The target is a toxin-activating lysine-acyltransferase from Ascidiaceihabitans sp.

Target sequence: MGTNKTDVPTSEEFTSTLGKASWLLAQSALHKNMPVSWIEPNIMAPLMFKQLRVFTRGNQPLAFLTWGYVSFAVSERLKHPDYQIALTDWRSGPDVAVVECVSPFVDGEQFKINFLKEVEQAKAARI

Starting antibody Fv, with each chain numbered sequentially: VH: EVQLVESGGGLVQPGGSLRLSCAASGFTLSSFYMHWVRQAPGKGLEWVAVIKFKGGITAYADSVKGRFTISADTSKNTAYLQMNSLRAEDTAVYYCARSHGGSYSSLEYWGQGTLVTVSS VL: DIQMTQSPSSLSASVGDRVTITCRASQDIISYRAWYQQKPGKAPKLLIYSDNNLQSGVPSRFSGSGSGTDFTLTISSLQPEDFATYYCQQYYNDLLTFGQGTKVEIK

Backbone model:
């Protein structure tokens, strides 16, 4: 599956995934007080690109992450904690960058590490 | 090499304010979570606060919520704990600590601690 | 509000003894647990992270185990440098909670 060439999700896929991500935010002591306006640029935008993954165990969502395919300039801006990713940033270049990781029920570092390995392997397999 | 150095502790009256600093070196704050953990004399460890640097997102223990504010200045590679409305039970050694690089649910590096005494 | 209870609160042991410290959570949670050692006047030191992973530089006589509400730290053969206070810690809902501590003293 090409990570730079994604169809948009169906209505059902979009709303189901948004629901799981939103529920995980509500369960997170760090994120539960985020304003609703945070959701559009940080959840809905990457979801439209199919650049959001929910990690589950059985039927329970445990974590989610978002990633971009970014230019060097965008990757440098993302290092600044106050930078709000713009819509055009999500597909600004060839490099994978994890943008958000919300993992109230599992250790997010291992989830992020495993994800990055999968993406690099998929990239290499496409030549 | 990773180092965390706390400063700003001291004697303060009840109801007073104090700002603690945690200067970090050997790593960049933006890649980790930073915590404050305190220990009253002769007592155990008590978690106080965490900051996720992405977005400046914070959480607090119920015992300090509304009185303490954790923050950071990434240009100075320094985290802060602003403590307001201090009470005698806030007397403790305050440690800053950084999350583990392979598990953000645990604290790999700790500073030496700074003593805060709240006394009349 | 998840409570953590360590047992025992203190113990006396001799060099070479097998020591087991138990930490119990008030609820069965999907969580990651850690163990710390603290000597007087020093900052805590991470021993075990993510339930059973040994931190770099920690001797293999330390091990972590358990599931559900109960988890343990085991020191298979106590050494003179192991006399210290030990804390369990759990992660739940982005928050950390410490047990009250277990002091290990020389018999």
């Amino acid at each position: 599956m090409g990570t730079n060439k994604t169809d948009v999700p169906t209505s059902e896929e979009f709303t189901s995934t948004l629901g799981k991500a939103s529920w995980l935010l509500a369960q997170s002591a760090l994120h539960k007080n985020m304003p609703v306006s945070w959701i559009e640029p940080n959840i809905m935008a990457p979801l439209m690109f199919k650049q959001l993954r929910v990690f589950t165990r059985g039927n329970q969502p445990l974590a989610f992450l978002t990633w971009g395919y970014v230019s060097f300039a965008v990757s440098e801006r993302l290092k600044h904690p106050d930078y709000q990713i713009a819509l055009t940033d999500w597909r600004s270049g060839p490099d994978v960058a994890v943008v958000e990781c919300v993992s109230p029920f599992v250790d997010g570092e291992q989830f992020k590490i495993n994800f990055l390995k999968e993406v690099e392997q998929a990239k290499a397999a496409r030549i | 090499e990773v180092q965390l150095v706390e400063s700003g502790g001291g004697l303060v009256q009840p109801g007073g304010s104090l700002r603690l600093s945690c200067a970090a070196s050997g790593f960049t704050l933006s890649s980790f979570y930073m915590h404050w953990v305190r220990q009253a004399p002769g007592k155990g460890l008590e978690w106080v606060a965490v900051i996720k640097f992405k977005g400046g997102i914070t959480a607090y223990a119920d015992s300090v919520k509304g009185r303490f504010t954790i923050s950071a200045d990434t240009s100075k590679n320094t985290a802060y704990l602003q403590m307001n409305s201090l009470r005698a039970e806030d007397t403790a050694v305050y440690y800053c600590a950084r999350s583990h690089g392979g598990s953000y649910s645990s604290l790999e590096y700790w500073g030496q601690g700074t003593l805060v005494t709240v006394s009349s | 509000d998840i409570q953590m209870t360590q047992s025992p609160s203190s113990l006396s042991a001799s060099v070479g003894d097998r020591v087991t410290i138990t930490c119990r959570a008030s609820q069965d949670i999907i969580s990651y647990r850690a163990w710390y050692q603290q000597k007087p006047g020093k900052a805590p030191k991470l021993l075990i992270y993510s339930d059973n992973n040994l931190q770099s530089g920690v001797p293999s006589r330390f091990s972590g185990s358990g599931s559900g509400t109960d988890f343990t730290l085991t020191i298979s053969s106590l050494q003179p440098e192991d006399f210290a206070t030990y804390y369990c810690q759990q992660y739940y809902n982005d928050l950390l909670t410490f047990g009250q501590g277990t002091k290990v003293e020389i018999k």

Nothing here has been measured in a lab: the structures and all effects on binding are computed.

What does heavy-chain Ser103Tyr do in CDR-H3?

Prediction: Binding is weaker, so the serine stays. Its hydrogen bond to the target's Asp107 gives way to simple packing against that residue. An aromatic ring is probably a poor trade for a well-placed hydroxyl beside a carboxylate.

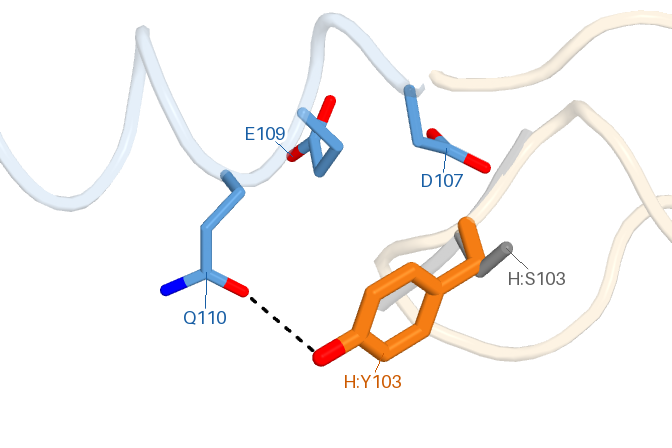
Heavy-chain Ser103Tyr, with the old side chain in gray, the new one in orange, and target Asp107, Glu109 and Gln110 in blue. Here and below, any dashes link polar atoms that lie close in one sampled model; a bond that most other predictions lack is treated as absent in the text.

How does heavy-chain Ser105Tyr fare in the same loop?

Prediction: Binding is about the same, and the change is not kept. Serine hydrogen-bonds to target Asp107 through both backbone and side chain, whereas tyrosine only grazes it. The contacts do not explain why this loss is tolerated.

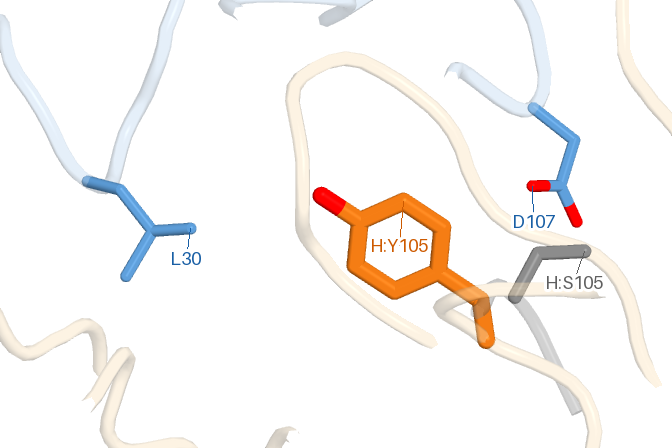
Heavy-chain Ser105Tyr with target Leu30 and Asp107.

What comes of light-chain Asn93His in CDR-L3?

Prediction: The candidate binds much like the starting design, which stays in place. Histidine preserves asparagine's backbone hydrogen bonds with target Ala29 and Pro104. It also bonds to the backbone of target Gln27 and rests against Gln27 and Phe105, without evident benefit.

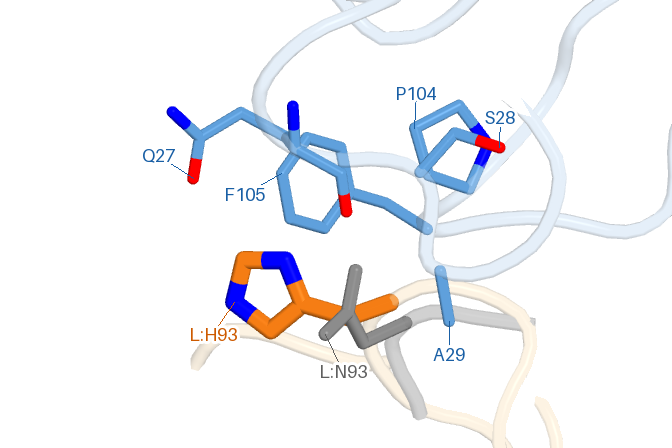
Light-chain Asn93His with target Gln27, Ala29, Pro104 and Phe105.

What if CDR-H2 gains a hydroxyl through heavy-chain Phe53Tyr?

Prediction: Weaker binding follows, and phenylalanine is retained. Either ring only brushes target Pro81, so the contacts offer no clear explanation.

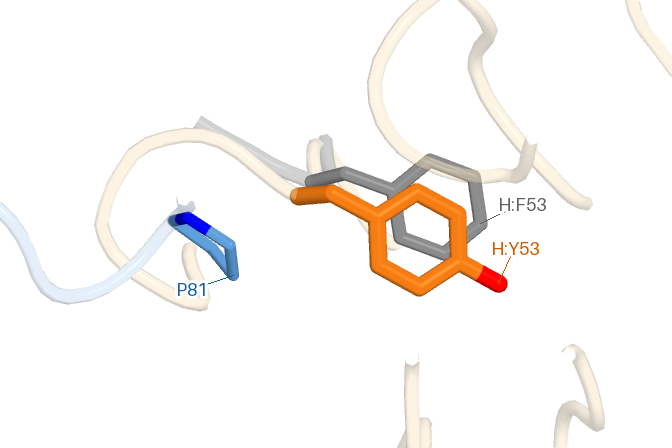
Heavy-chain Phe53Tyr beside target Pro81.

How does light-chain Ile30Asp play out in CDR-L1?

Prediction: Binding is far weaker, and the change is dropped. Isoleucine lightly touches target Arg57, Gln60, Leu62 and Phe105, while the aspartate candidate cannot be placed reliably on the target. A charge may be costly near the greasy leucine and phenylalanine, even with an arginine close by.

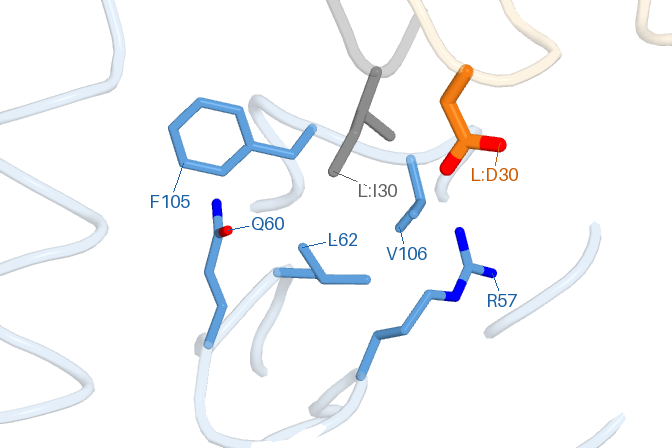
Light-chain Ile30Asp, overlaid on the earlier pose, with target Arg57, Gln60, Leu62 and Phe105.

Back in CDR-L3, what does light-chain Asn93Arg do?

Prediction: Binding is stronger, making this the best design so far. Arginine keeps the backbone bonds to target Ala29 and Pro104, lies against Gln27 and Phe105, and hydrogen-bonds to both the backbone and side chain of Gln27. Histidine lacks that side-chain bond, so arginine's longer reach may be what matters. Elsewhere, heavy-chain Tyr104 gains contact with target Ser103.

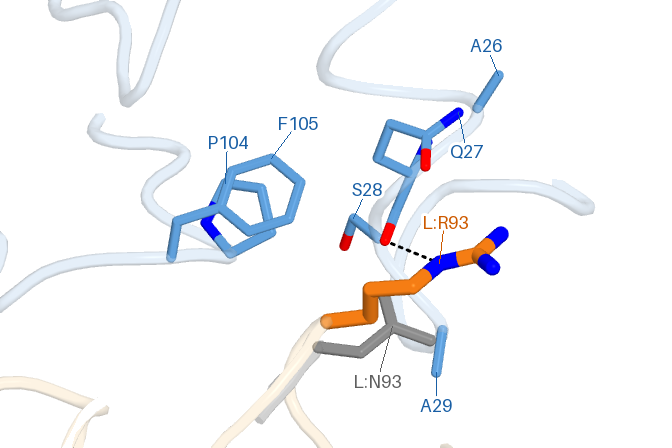
Light-chain Asn93Arg with target Gln27, Ala29, Pro104 and Phe105.

What about light-chain Arg93Thr at that same position?

Prediction: This candidate binds far more weakly, so arginine remains. Where arginine engages target Gln27, Ala29, Pro104 and Phe105, threonine yields no trustworthy pose. Unlike asparagine, histidine and arginine, it branches right beside the backbone, which might disturb the main-chain hydrogen bonds they all share.

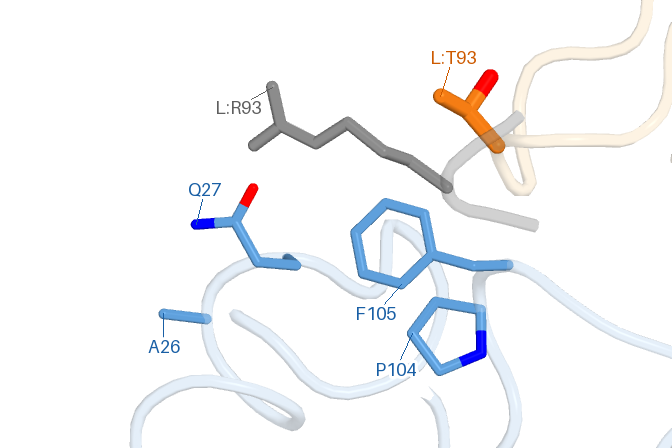
Light-chain Arg93Thr, overlaid on the earlier pose, with target Gln27, Pro104 and Phe105.

What happens with light-chain Ser31Ala in CDR-L1?

Prediction: Binding is essentially unchanged, and serine stays. Its faint touch on target Phe105 disappears, as does the contact between heavy-chain Tyr104 and target Ser103. The hydroxyl seems to contribute little in this design.

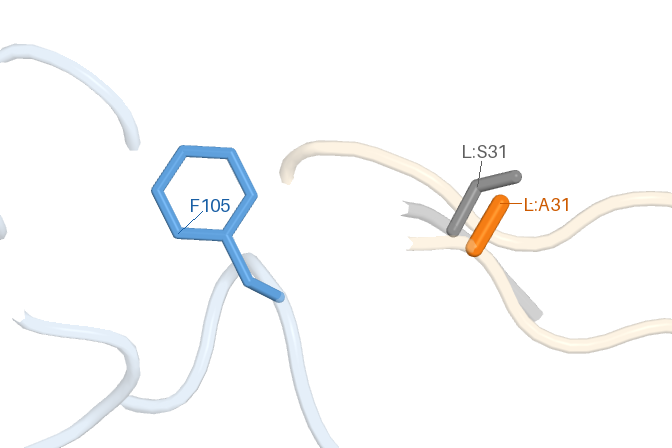
Light-chain Ser31Ala beside target Phe105.

Next door, how does light-chain Ile30Thr fare?

Prediction: There is little difference in binding, so isoleucine is kept. In the best design so far it sits against target Arg57 and Leu62, while threonine only skims these, Phe105 and Val106. Heavy-chain Tyr104 again loses target Ser103. Threonine is neutral and branched like isoleucine, which may be why it is tolerated where aspartate is not.

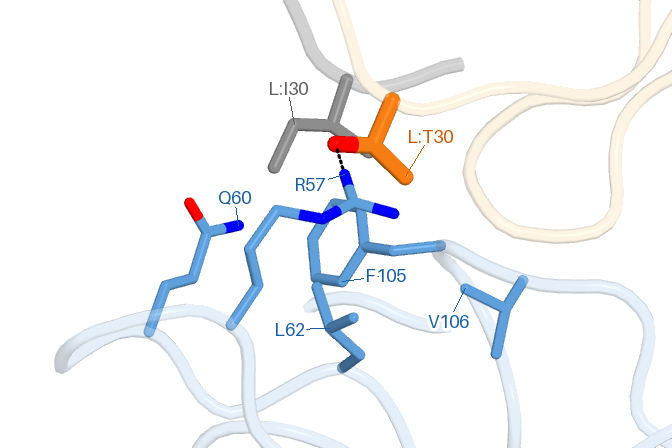
Light-chain Ile30Thr with target Arg57, Leu62, Phe105 and Val106.

What follows from light-chain Asp94Tyr in CDR-L3?

Prediction: Binding is much weaker, and aspartate stays. It hydrogen-bonds to target Ser28, nestles against Ser28 and Leu30, and pairs backbones with Pro104. No dependable pose emerges for tyrosine, whose ring may be too large for this polar spot.

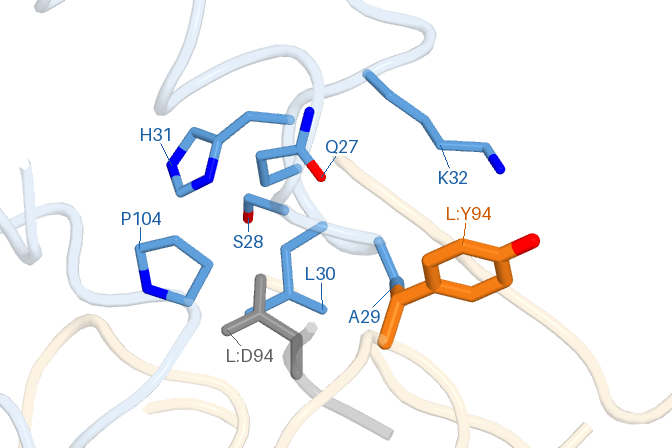
Light-chain Asp94Tyr with target Ser28, Leu30 and Pro104.

What is the effect of light-chain Tyr32Ala in CDR-L1?

Prediction: Stronger binding results, and the change is carried forward. Tyrosine presses against target Val106 and Asp107, whereas alanine makes only glancing contact with Phe105 and Asp107. Less contact does not itself explain a gain, but removing the ring may let the surrounding loops settle closer.

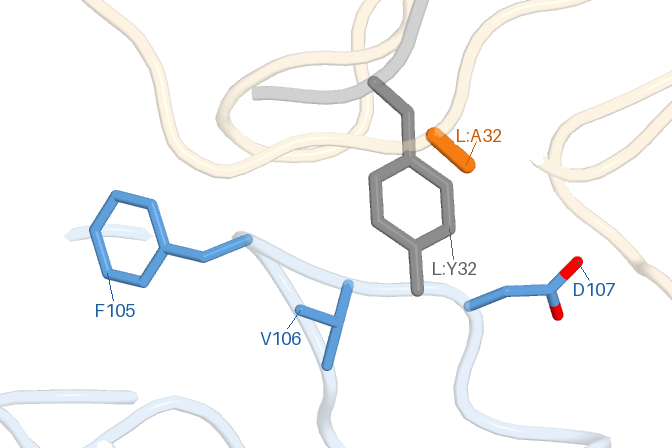
Light-chain Tyr32Ala with target Phe105, Val106 and Asp107.

And heavy-chain Tyr104Ser in CDR-H3?

Prediction: Binding is stronger again, and this becomes the best design so far. By now the tyrosine only brushes target Cys101, Val102, Ser103, Asp107 and Gly108. Serine just grazes target Leu30, so the gain plausibly comes from shedding poorly accommodated bulk.

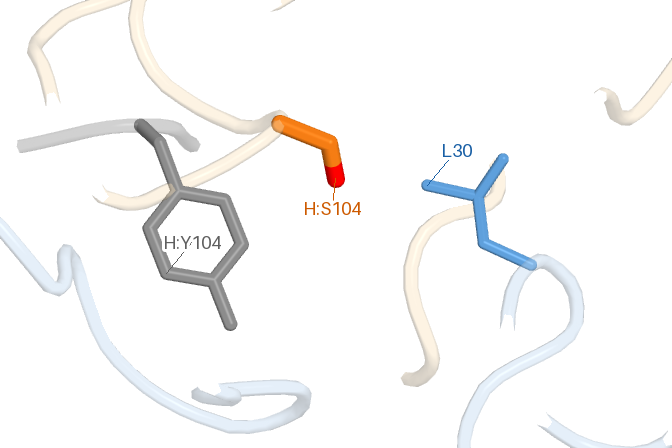
Heavy-chain Tyr104Ser near target Leu30, with the old binder overlaid on the new pose.

What does heavy-chain Ser104Gly do at the same spot?

Prediction: Binding holds about level, and serine is retained. In place of the light touch on target Leu30, glycine's backbone hydrogen-bonds to target Ser103 and Gly108. Heavy-chain Ser103 also gains bonds to target Cys101 and Ser103, but light-chain Ala32 loses a backbone bond to target Phe105. The gains and loss may cancel.

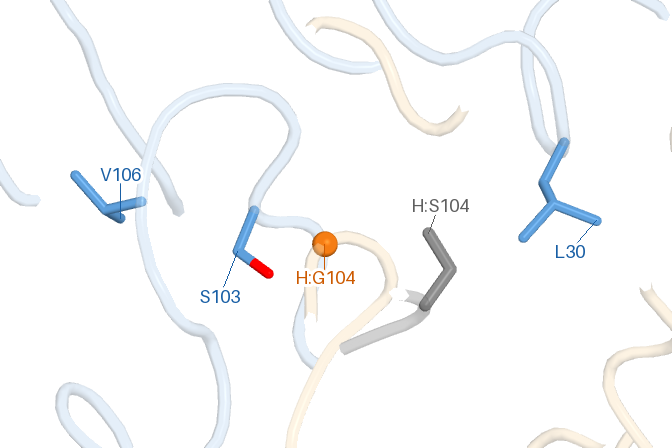
Heavy-chain Ser104Gly with target Leu30, Ser103 and Val106.

How does heavy-chain Lys52Thr turn out in CDR-H2?

Prediction: Binding becomes far weaker, so lysine stays. It hydrogen-bonds to target His31 and forms a salt bridge with Glu100, while threonine merely rests on Leu30. Heavy-chain Ile57 and Ala59 also lose contact with target His31 and Leu30, respectively. Lysine's reach and positive charge probably anchor this region.

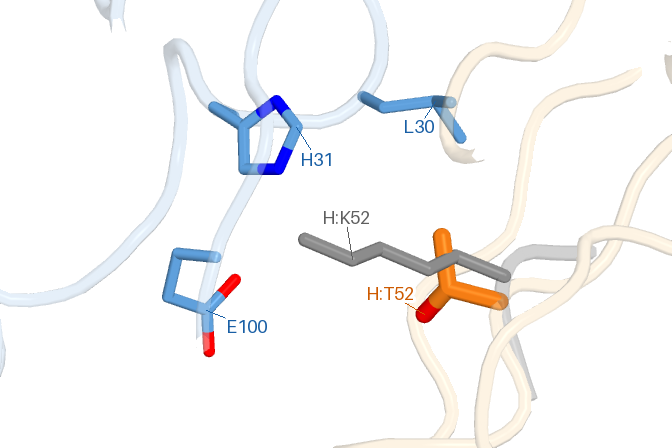
Heavy-chain Lys52Thr with target Leu30, His31 and Glu100.

What if light-chain Arg93Asn restores the original CDR-L3 residue?

Prediction: Binding hardly shifts, and arginine is kept. Asparagine still touches target Gln27 and pairs backbones with Ala29 and Pro104, but loses the Phe105 contact and the bond to Gln27's backbone. Heavy-chain Lys52 gains packing against target His31, while heavy-chain Glu108 nears the like-charged target Glu109. Arginine no longer bonds to the target's Gln27 side chain in this design, which may explain its faded advantage.

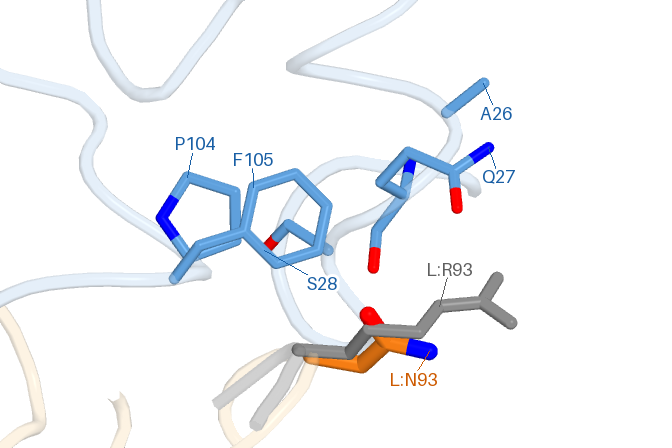
Light-chain Arg93Asn with target Gln27, Pro104 and Phe105.

The best design overall combines light-chain Asn93Arg and Tyr32Ala with heavy-chain Tyr104Ser, and its predicted binding is far stronger than the starting design's.

Final sequence: VH: EVQLVESGGGLVQPGGSLRLSCAASGFTLSSFYMHWVRQAPGKGLEWVAVIKFKGGITAYADSVKGRFTISADTSKNTAYLQMNSLRAEDTAVYYCARSHGGSSSSLEYWGQGTLVTVSS VL: DIQMTQSPSSLSASVGDRVTITCRASQDIISARAWYQQKPGKAPKLLIYSDNNLQSGVPSRFSGSGSGTDFTLTISSLQPEDFATYYCQQYYRDLLTFGQGTKVEIK

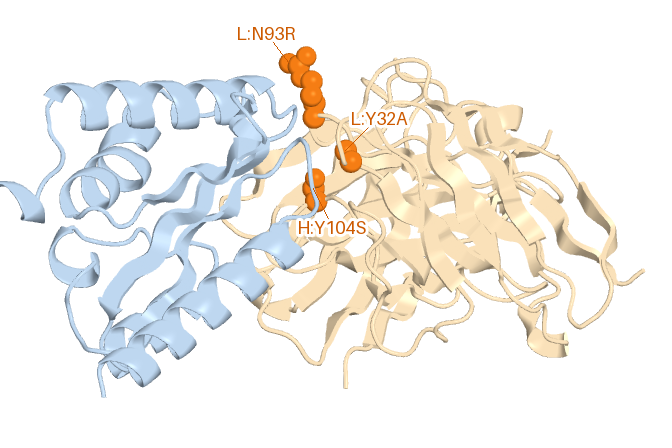
The final complex, with the target in pale blue, the binder in pale orange and the changed side chains as orange spheres.

For this target, the predictions favor a long, positive side chain at heavy-chain 52, facing target His31 and Glu100, and a compact hydrogen-bond acceptor at light-chain 94, facing target Ser28. Light-chain 93 needs to preserve backbone pairing with target Ala29 and Pro104, as arginine and asparagine do. In the final model, heavy-chain Tyr33, Val50, Ile57 and Ala59 give target Leu30 a hydrophobic seat, while the polar heavy-chain His100, Ser105 and Ser106 hydrogen-bond to target Asp107.

The predictions also favor small residues at light-chain 32 and heavy-chain 104, apparently to leave room for the target loop around Phe105 and Asp107. They argue against aspartate at light-chain 30, threonine at light-chain 93 or heavy-chain 52, and tyrosine at light-chain 94 or heavy-chain 53 and 103.